The target is the flagellar biosynthesis repressor FlbT from Pseudomonadota.

Target sequence: MGMGGGLKITLRAGERIFVNGGVLKVDRKVSIELMNDVIFLLEQHVMKPEETTTPLRQLYFMVQMMLMDPALHMKARTMAKESVANLLASVSDGRILQGLMEVSGLLDTDRPFEALKKVRMLLPLEASSAKTHEPSKEVA

Starting nanobody, numbered sequentially along the chain: QLQLVESGGGLVQAGGSMRLSCAASGSIKADLVGWHRQAPGKQRELVAAIWGGITLYDDSVKGRFTISRDNTKNTVYLQMNSLKVEDTAVYYCARKSILDFFGKYWGQGTQVTVSS

Structure prediction before any mutation:
Amino acid sequence: MGMGGGLKITLRAGERIFVNGGVLKVDRKVSIELMNDVIFLLEQHVMKPEETTTPLRQLYFMVQMMLMDPALHMKARTMAKESVANLLASVSDGRILQGLMEVSGLLDTDRPFEALKKVRMLLPLEASSAKTHEPSKEVA
Amino acid sequence: QLQLVESGGGLVQAGGSMRLSCAASGSIKADLVGWHRQAPGKQRELVAAIWGGITLYDDSVKGRFTISRDNTKNTVYLQMNSLKVEDTAVYYCARKSILDFFGKYWGQGTQVTVSS
């Protein structure tokens, strides 16, 4: 079995994908193959402004903006680095802390695509690490 | 067809205040909206942007300008205080639509002139 093929992506009619600064929209269901390493963002991974309801989601959006708008790249990077620093000072979950240190390094070396993927991996941990505090009905 | 209409520009003395409005013909809830300005002979530059409760300002206007958004009116405002002659420019409202996946739309611009 040879090392053939890249990442295969199936897009529905009307669905869009960002690839290396270009935006493609398909008029029917198609499968595409990314034949080499490219920067890409699936429509389902695009965070909308109304979804920025937590500090990690806000960080995700800032890093996403580094990819989406070249004119805002440097300003968004500055904001993202400040956000990471604030989160490192306040978050207690060790897995999130380790991930944020990796994000910090990726931002420092201007690797926003990899930073975005790392932040996306942290989002479920933020939800699961939120305190689940329900009043007990079993009182003494 | 989405349209952006700027208003509120005009002549003002240095030290004065002015509020610009950018009215959109449709929802801007899922958008990054920004104000840019272009002085004569200069490149267009970002002044301020807003999305999801996050605001961003150019260093030259921090503390003097405030961007805000009213989603029920599909309108973004730029409150400009302590105006300086160097703030003289055509101010453009722009949006980058997340729903249009990086689509960018510009208004026609509104002139702001600050006299000494």

All structures here are models, and every effect on binding is a prediction that has not been tested by experiment.

The first step pairs Ala30Gly in CDR1 with Phe102Met in CDR3, and computed binding is essentially unchanged. Position 30 grazes the target's Pro49 and Glu50 either way. Methionine gives up the ring's contacts with FlbT Phe18 and Met68, but the nanobody's Phe101 now reaches Met68, which may compensate. The starting sequence remains the working design, to be replaced only when a variant scores above it.

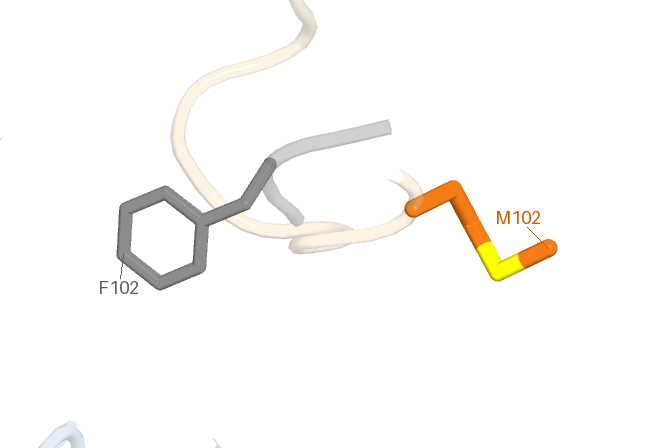
Phe102Met, with the old binder laid onto the new pose; in close-ups the old side chain is gray, the new one orange and any target residues blue. In every panel, a dashed line is a polar contact in that particular model; the text counts only contacts that most of the models share.

Leu99Gln, in CDR3, is predicted to be tolerated. The leucine rests against target Lys48 and makes a backbone hydrogen bond to Arg16. The glutamine variant cannot be placed reliably, so whether those contacts survive is unclear.

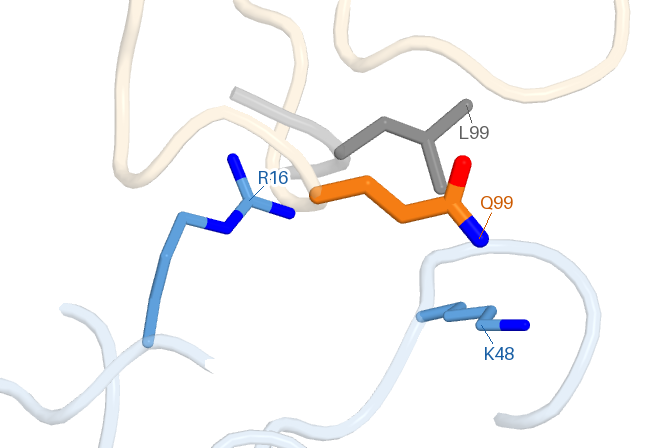
Leu99Gln with target Arg16 and Lys48.

Tyr57Glu, in CDR2, scores about level with the working design. The tyrosine only brushes target Lys75 and the glutamate finds no lasting partner, so there seems little to lose in this pose.

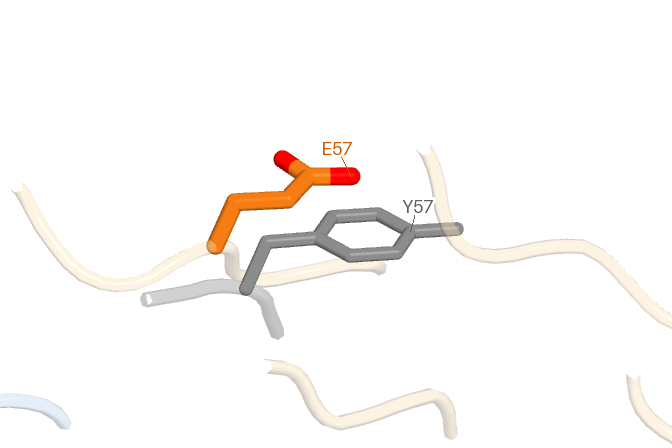
Close-up of Tyr57Glu.

Lys29Phe in CDR1 and Trp51Met in CDR2 are together expected to reduce affinity. Lys29 hardly reaches target Pro49, whereas Trp51 lies against both Pro49 and Phe61. Losing the broad indole is a plausible cause, but the mutations come together and the new pose is uncertain.

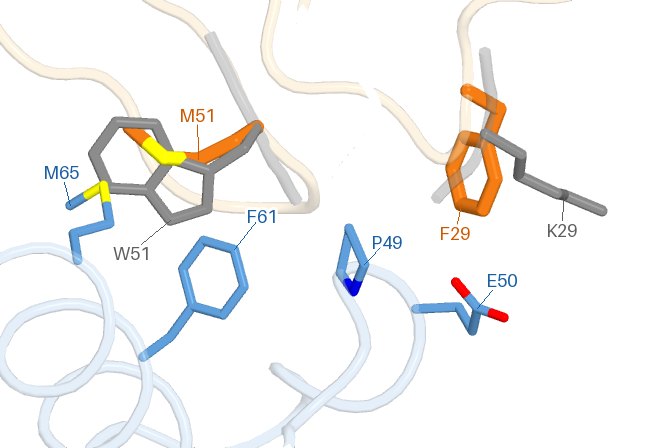
Trp51Met and Lys29Phe with target Pro49, Glu50, Phe61 and Met65.

With Phe101Thr and Phe102Leu in CDR3, computed binding goes up sharply. Phe101 had contacted target Arg16 and Val23, and Phe102 had contacted Phe18 and Met68, yet neither replacement holds a steady contact. Elsewhere, the nanobody's Leu32 gains FlbT Pro49 and Phe61, and Trp51 gains Leu72, while Asp58 loses its salt bridge to target Lys75. Smaller side chains may let the other loops seat better, though neither mutation can be credited alone. This becomes the working design.

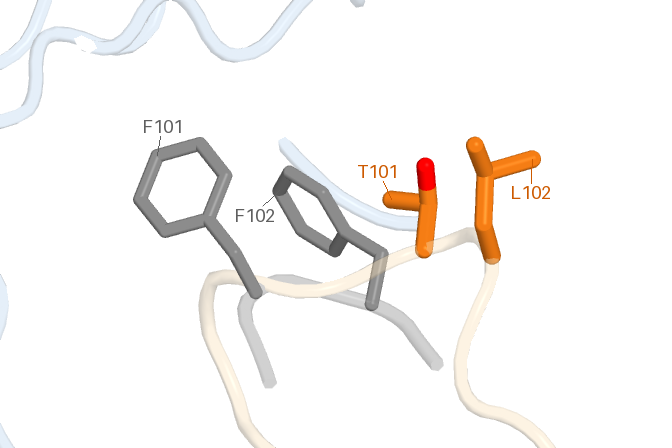
Phe101Thr and Phe102Leu, with the old binder laid onto the new pose.

Leu99Glu is predicted to be severely damaging. The leucine now lies against target Arg16 and Val46, and the variant has no dependable pose. A carboxylate probably suits this partly hydrophobic spot poorly, despite the nearby arginine.

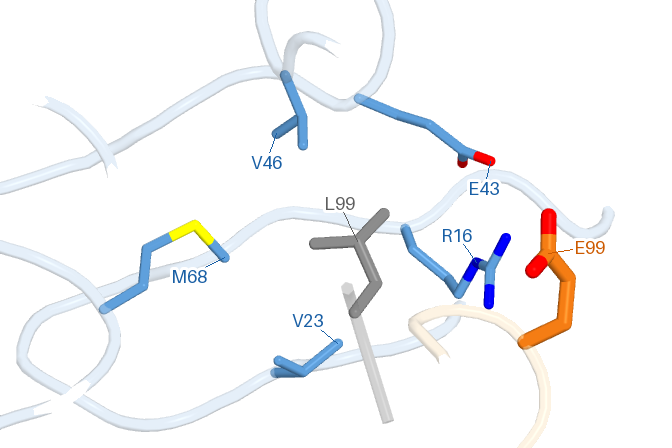
Leu99Glu laid onto the earlier pose, with target Arg16, Val23, Glu43, Val46 and Met68.

Trp51Phe, combined with Lys96Thr in CDR3, scores far below the working design. Trp51 covers target Phe61, Met65 and Leu72, and Lys96 forms a salt bridge with FlbT Asp69. The smaller ring, the missing charge or both could be responsible; the modeled complex is too uncertain to say.

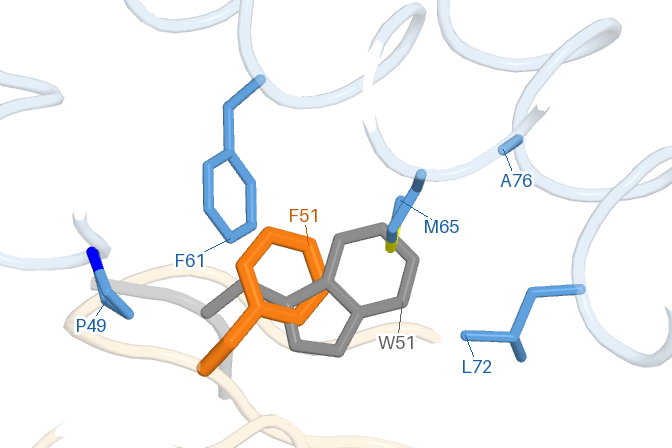
Trp51Phe with target Pro49, Phe61, Met65, Leu72 and Ala76.

Ile98Val, in CDR3, leaves computed binding about where it was. The shorter side chain keeps target Phe61 and Met68 and trades Val46 for Pro49, apparently an even exchange in this background. Isoleucine stays.

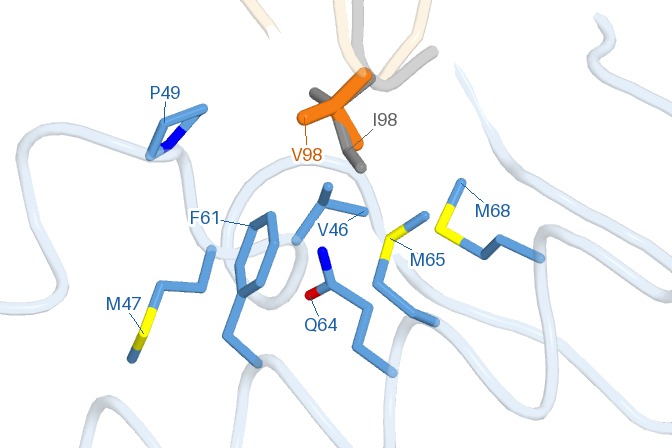
Ile98Val with target residues including Val46, Pro49, Phe61 and Met68.

Lys29Ser is predicted to be tolerated, without benefit. Lysine skims target Glu50, and serine skims Pro49 and Glu50, consistent with a rim position that contributes little.

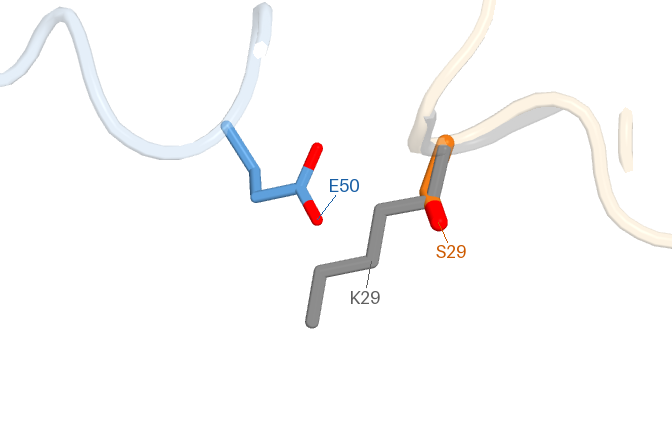
Lys29Ser with target Glu50.

The next step combines Ala30Gln and Leu32Tyr in CDR1, and computed binding goes down. Gln30 gains a hydrogen bond to target Glu50, but Tyr32 loses the leucine's hold on Pro49, Phe61 and Met65. Although the nanobody's Trp51 picks up Pro49, its Tyr57 backbone hydrogen bond and Asp59 salt bridge to target Lys75 disappear. Tyrosine may be too bulky for this space.

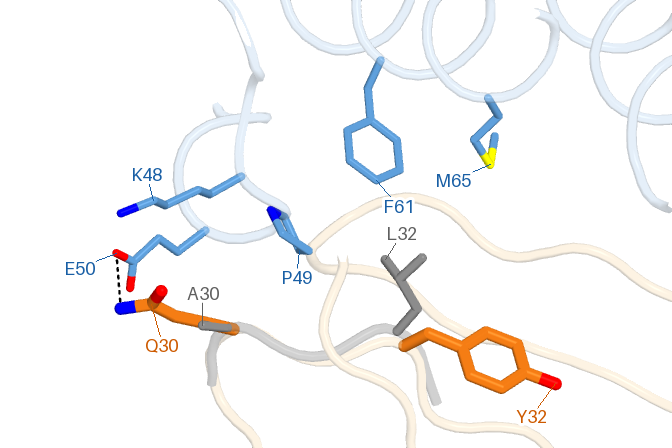
Ala30Gln and Leu32Tyr with target Lys48, Pro49, Glu50, Phe61 and Met65.

Leu32Thr is expected to enhance affinity. Threonine keeps target Phe61 while letting go of Pro49 and Met65, and the nanobody's Thr101 now meets FlbT Val23. A compact residue here may let CDR3 settle closer, since the contacts at position 32 alone do not explain the gain. Thr32 joins the working design.

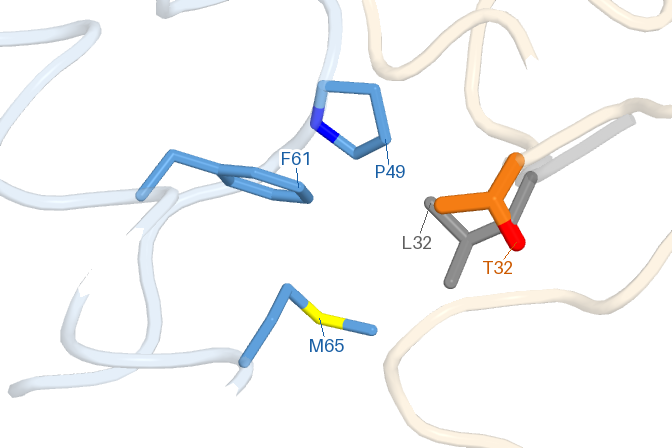
Leu32Thr with target Pro49, Phe61 and Met65.

Ile98Val, tried in this new background, scores far below the working design. Valine touches the same target residues as isoleucine, namely Val46, Pro49, Phe61 and Met68, but the nanobody's Thr32 loses Phe61. The mutation was tolerated alongside Leu32, so shortening both side chains may leave the target's ring too loosely packed.

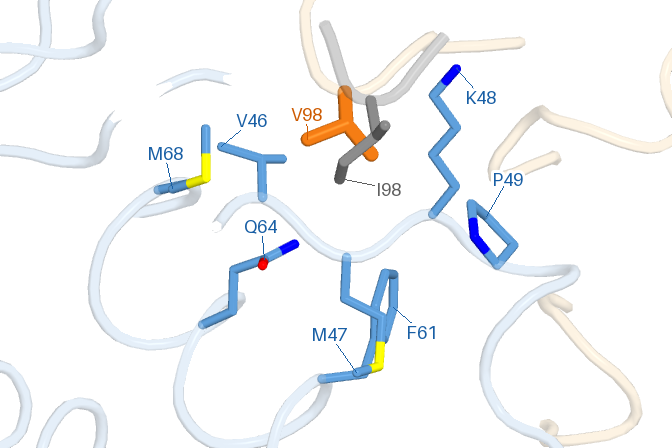
Ile98Val with target residues including Val46, Pro49, Phe61 and Met68.

Ala30Val together with Asp100Ile in CDR3 is predicted to be damaging. Position 30 still only grazes target Pro49 and Glu50, and Ile100 just reaches Arg16, where the aspartate had no steady partner. Meanwhile Ile98 loses FlbT Val46 and Leu99 loses Arg16, suggesting that the pair shifts CDR3 for little return.

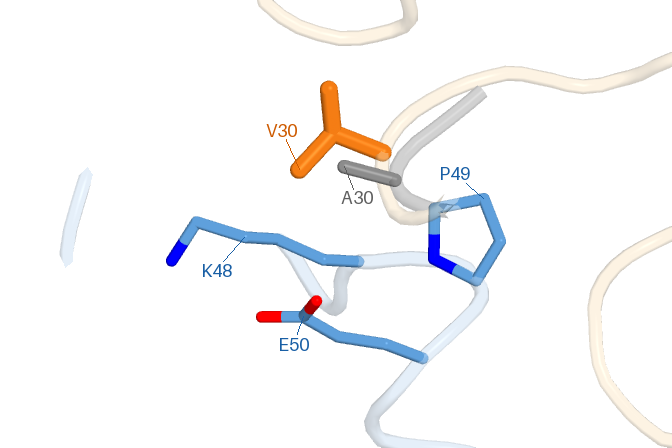
Ala30Val with target Lys48, Pro49 and Glu50.

With Ser97Glu in CDR3, computed binding goes up. Serine made no lasting contact, whereas the longer, negatively charged glutamate forms a salt bridge with target Arg16. Leu99 also gains FlbT Val23, as if the bridge anchors the loop. Glu97 is carried forward.

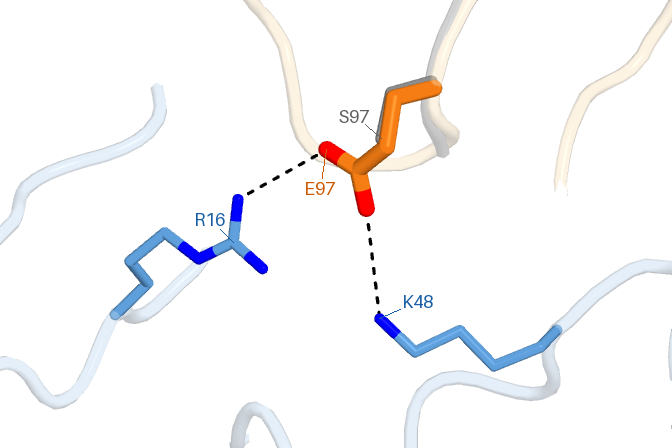
Ser97Glu with target Arg16 and Lys48.

Asp31Asn in CDR1 and Gly52Asn in CDR2 are expected to reduce affinity greatly. Position 31 stays at the edge of target Pro49. Where glycine only brushed FlbT, Asn52 leans on Glu50 and hydrogen bonds to Thr52, and the nanobody's Asp58 regains its bridge to Lys75. However, Thr32 loses target Phe61, and Trp51 exchanges Leu72 and Ala76 for Pro49. The new polar contacts seem to come at the expense of the hydrophobic core.

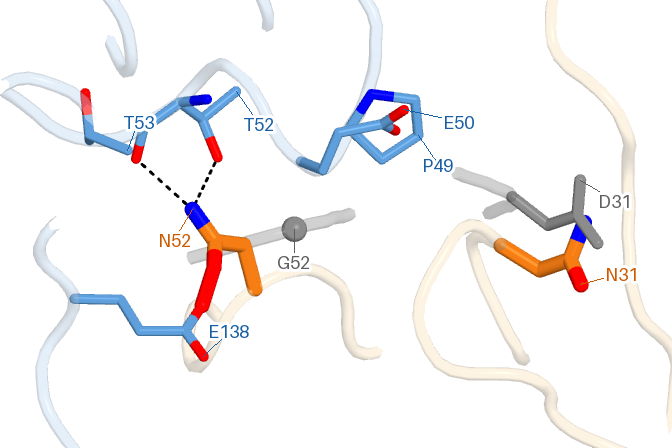
Gly52Asn and Asp31Asn with target residues including Pro49, Glu50 and Thr52.

Tyr57Glu, repeated on the current working design, scores below it. Tyr57 now makes a backbone hydrogen bond to target Lys75, which the glutamate does not keep. Thr32, framework Leu46 and Trp51 also lose FlbT Phe61, Leu72 and Ala76, respectively. New contacts, including the bridge from Asp58 to target Lys75, apparently fail to compensate. Tyrosine may help hold a pose that the starting design did not have.

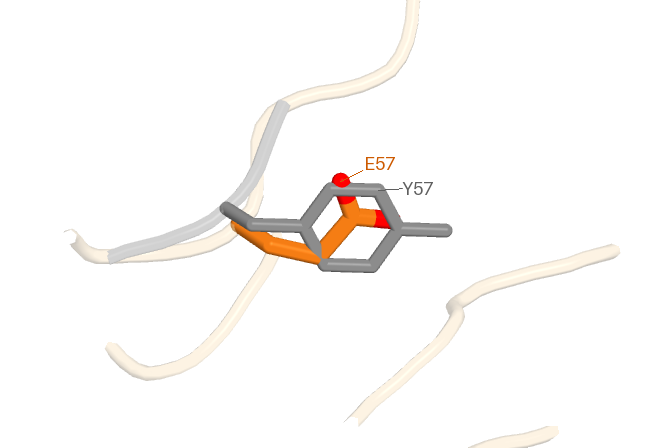
Close-up of Tyr57Glu.

Gly53Glu in CDR2 and Thr101Ser are predicted to be tolerated, and neither is kept. Glu53 preserves the backbone hydrogen bond to target Thr52 and adds packing there. Ser101 has only a slight touch on FlbT Val23, and Trp51 loses Ala76, so small gains and losses may cancel.

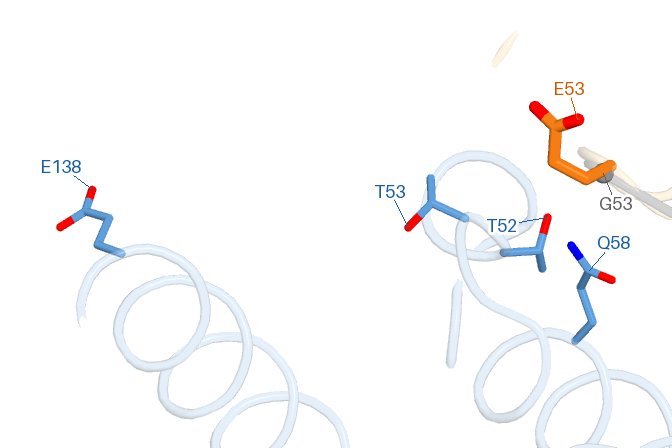
Gly53Glu with target Thr52, Thr53, Gln58 and Glu138.

With Gly52Leu and Glu97Asp, computed binding goes down steeply. Gly52 sits just off target Pro49 and Thr52, and Glu97 bridges to Arg16. Leucine may crowd the loop and aspartate may fall short of the arginine, but no trustworthy pose is available to check either idea.

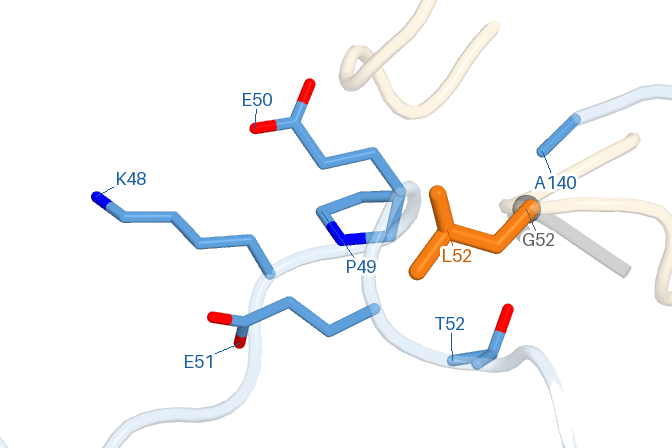
Gly52Leu laid onto the earlier pose, with target residues including Pro49, Glu50 and Thr52.

The best design of the series carries Leu32Thr, Ser97Glu, Phe101Thr and Phe102Leu. It scores far above the start, and its interface is modeled with confidence.

Final sequence: QLQLVESGGGLVQAGGSMRLSCAASGSIKADTVGWHRQAPGKQRELVAAIWGGITLYDDSVKGRFTISRDNTKNTVYLQMNSLKVEDTAVYYCARKEILDTLGKYWGQGTQVTVSS

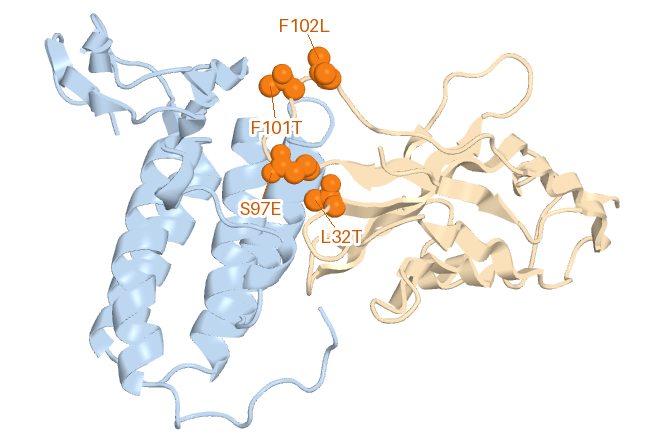
The final complex, with FlbT pale blue, the nanobody pale orange and the side chains that differ from the start as orange spheres.

The predictions favor a binder that covers FlbT's helical, hydrophobic surface around Phe61. Trp51 supplies a broad ring across target Phe61, Met65, Leu72, Ala76 and Met79, supported by the nanobody's aliphatic Leu46, Ile54 and Leu56. A compact threonine at 32 is favored, provided position 98 keeps the full length of isoleucine. Hydrophobic Leu99 extends the contact toward target Val23 and Val46.

Around that core, the models favor glutamate at 97 facing target Arg16, Tyr57 and Asp59 engaging Lys75, and a backbone hydrogen bond from position 53 to Thr52. Threonine and leucine at nanobody positions 101 and 102 are preferred to a pair of phenylalanines.

The predictions argue against glutamate at 99, and at 57 once that residue engages the target. Replacing Trp51, enlarging Gly52 or putting tyrosine at 32 also looks unfavorable, although each appears only alongside another mutation. Extra hydrogen bonds at the rim are not expected to help when the packing around FlbT Phe61 loosens with them.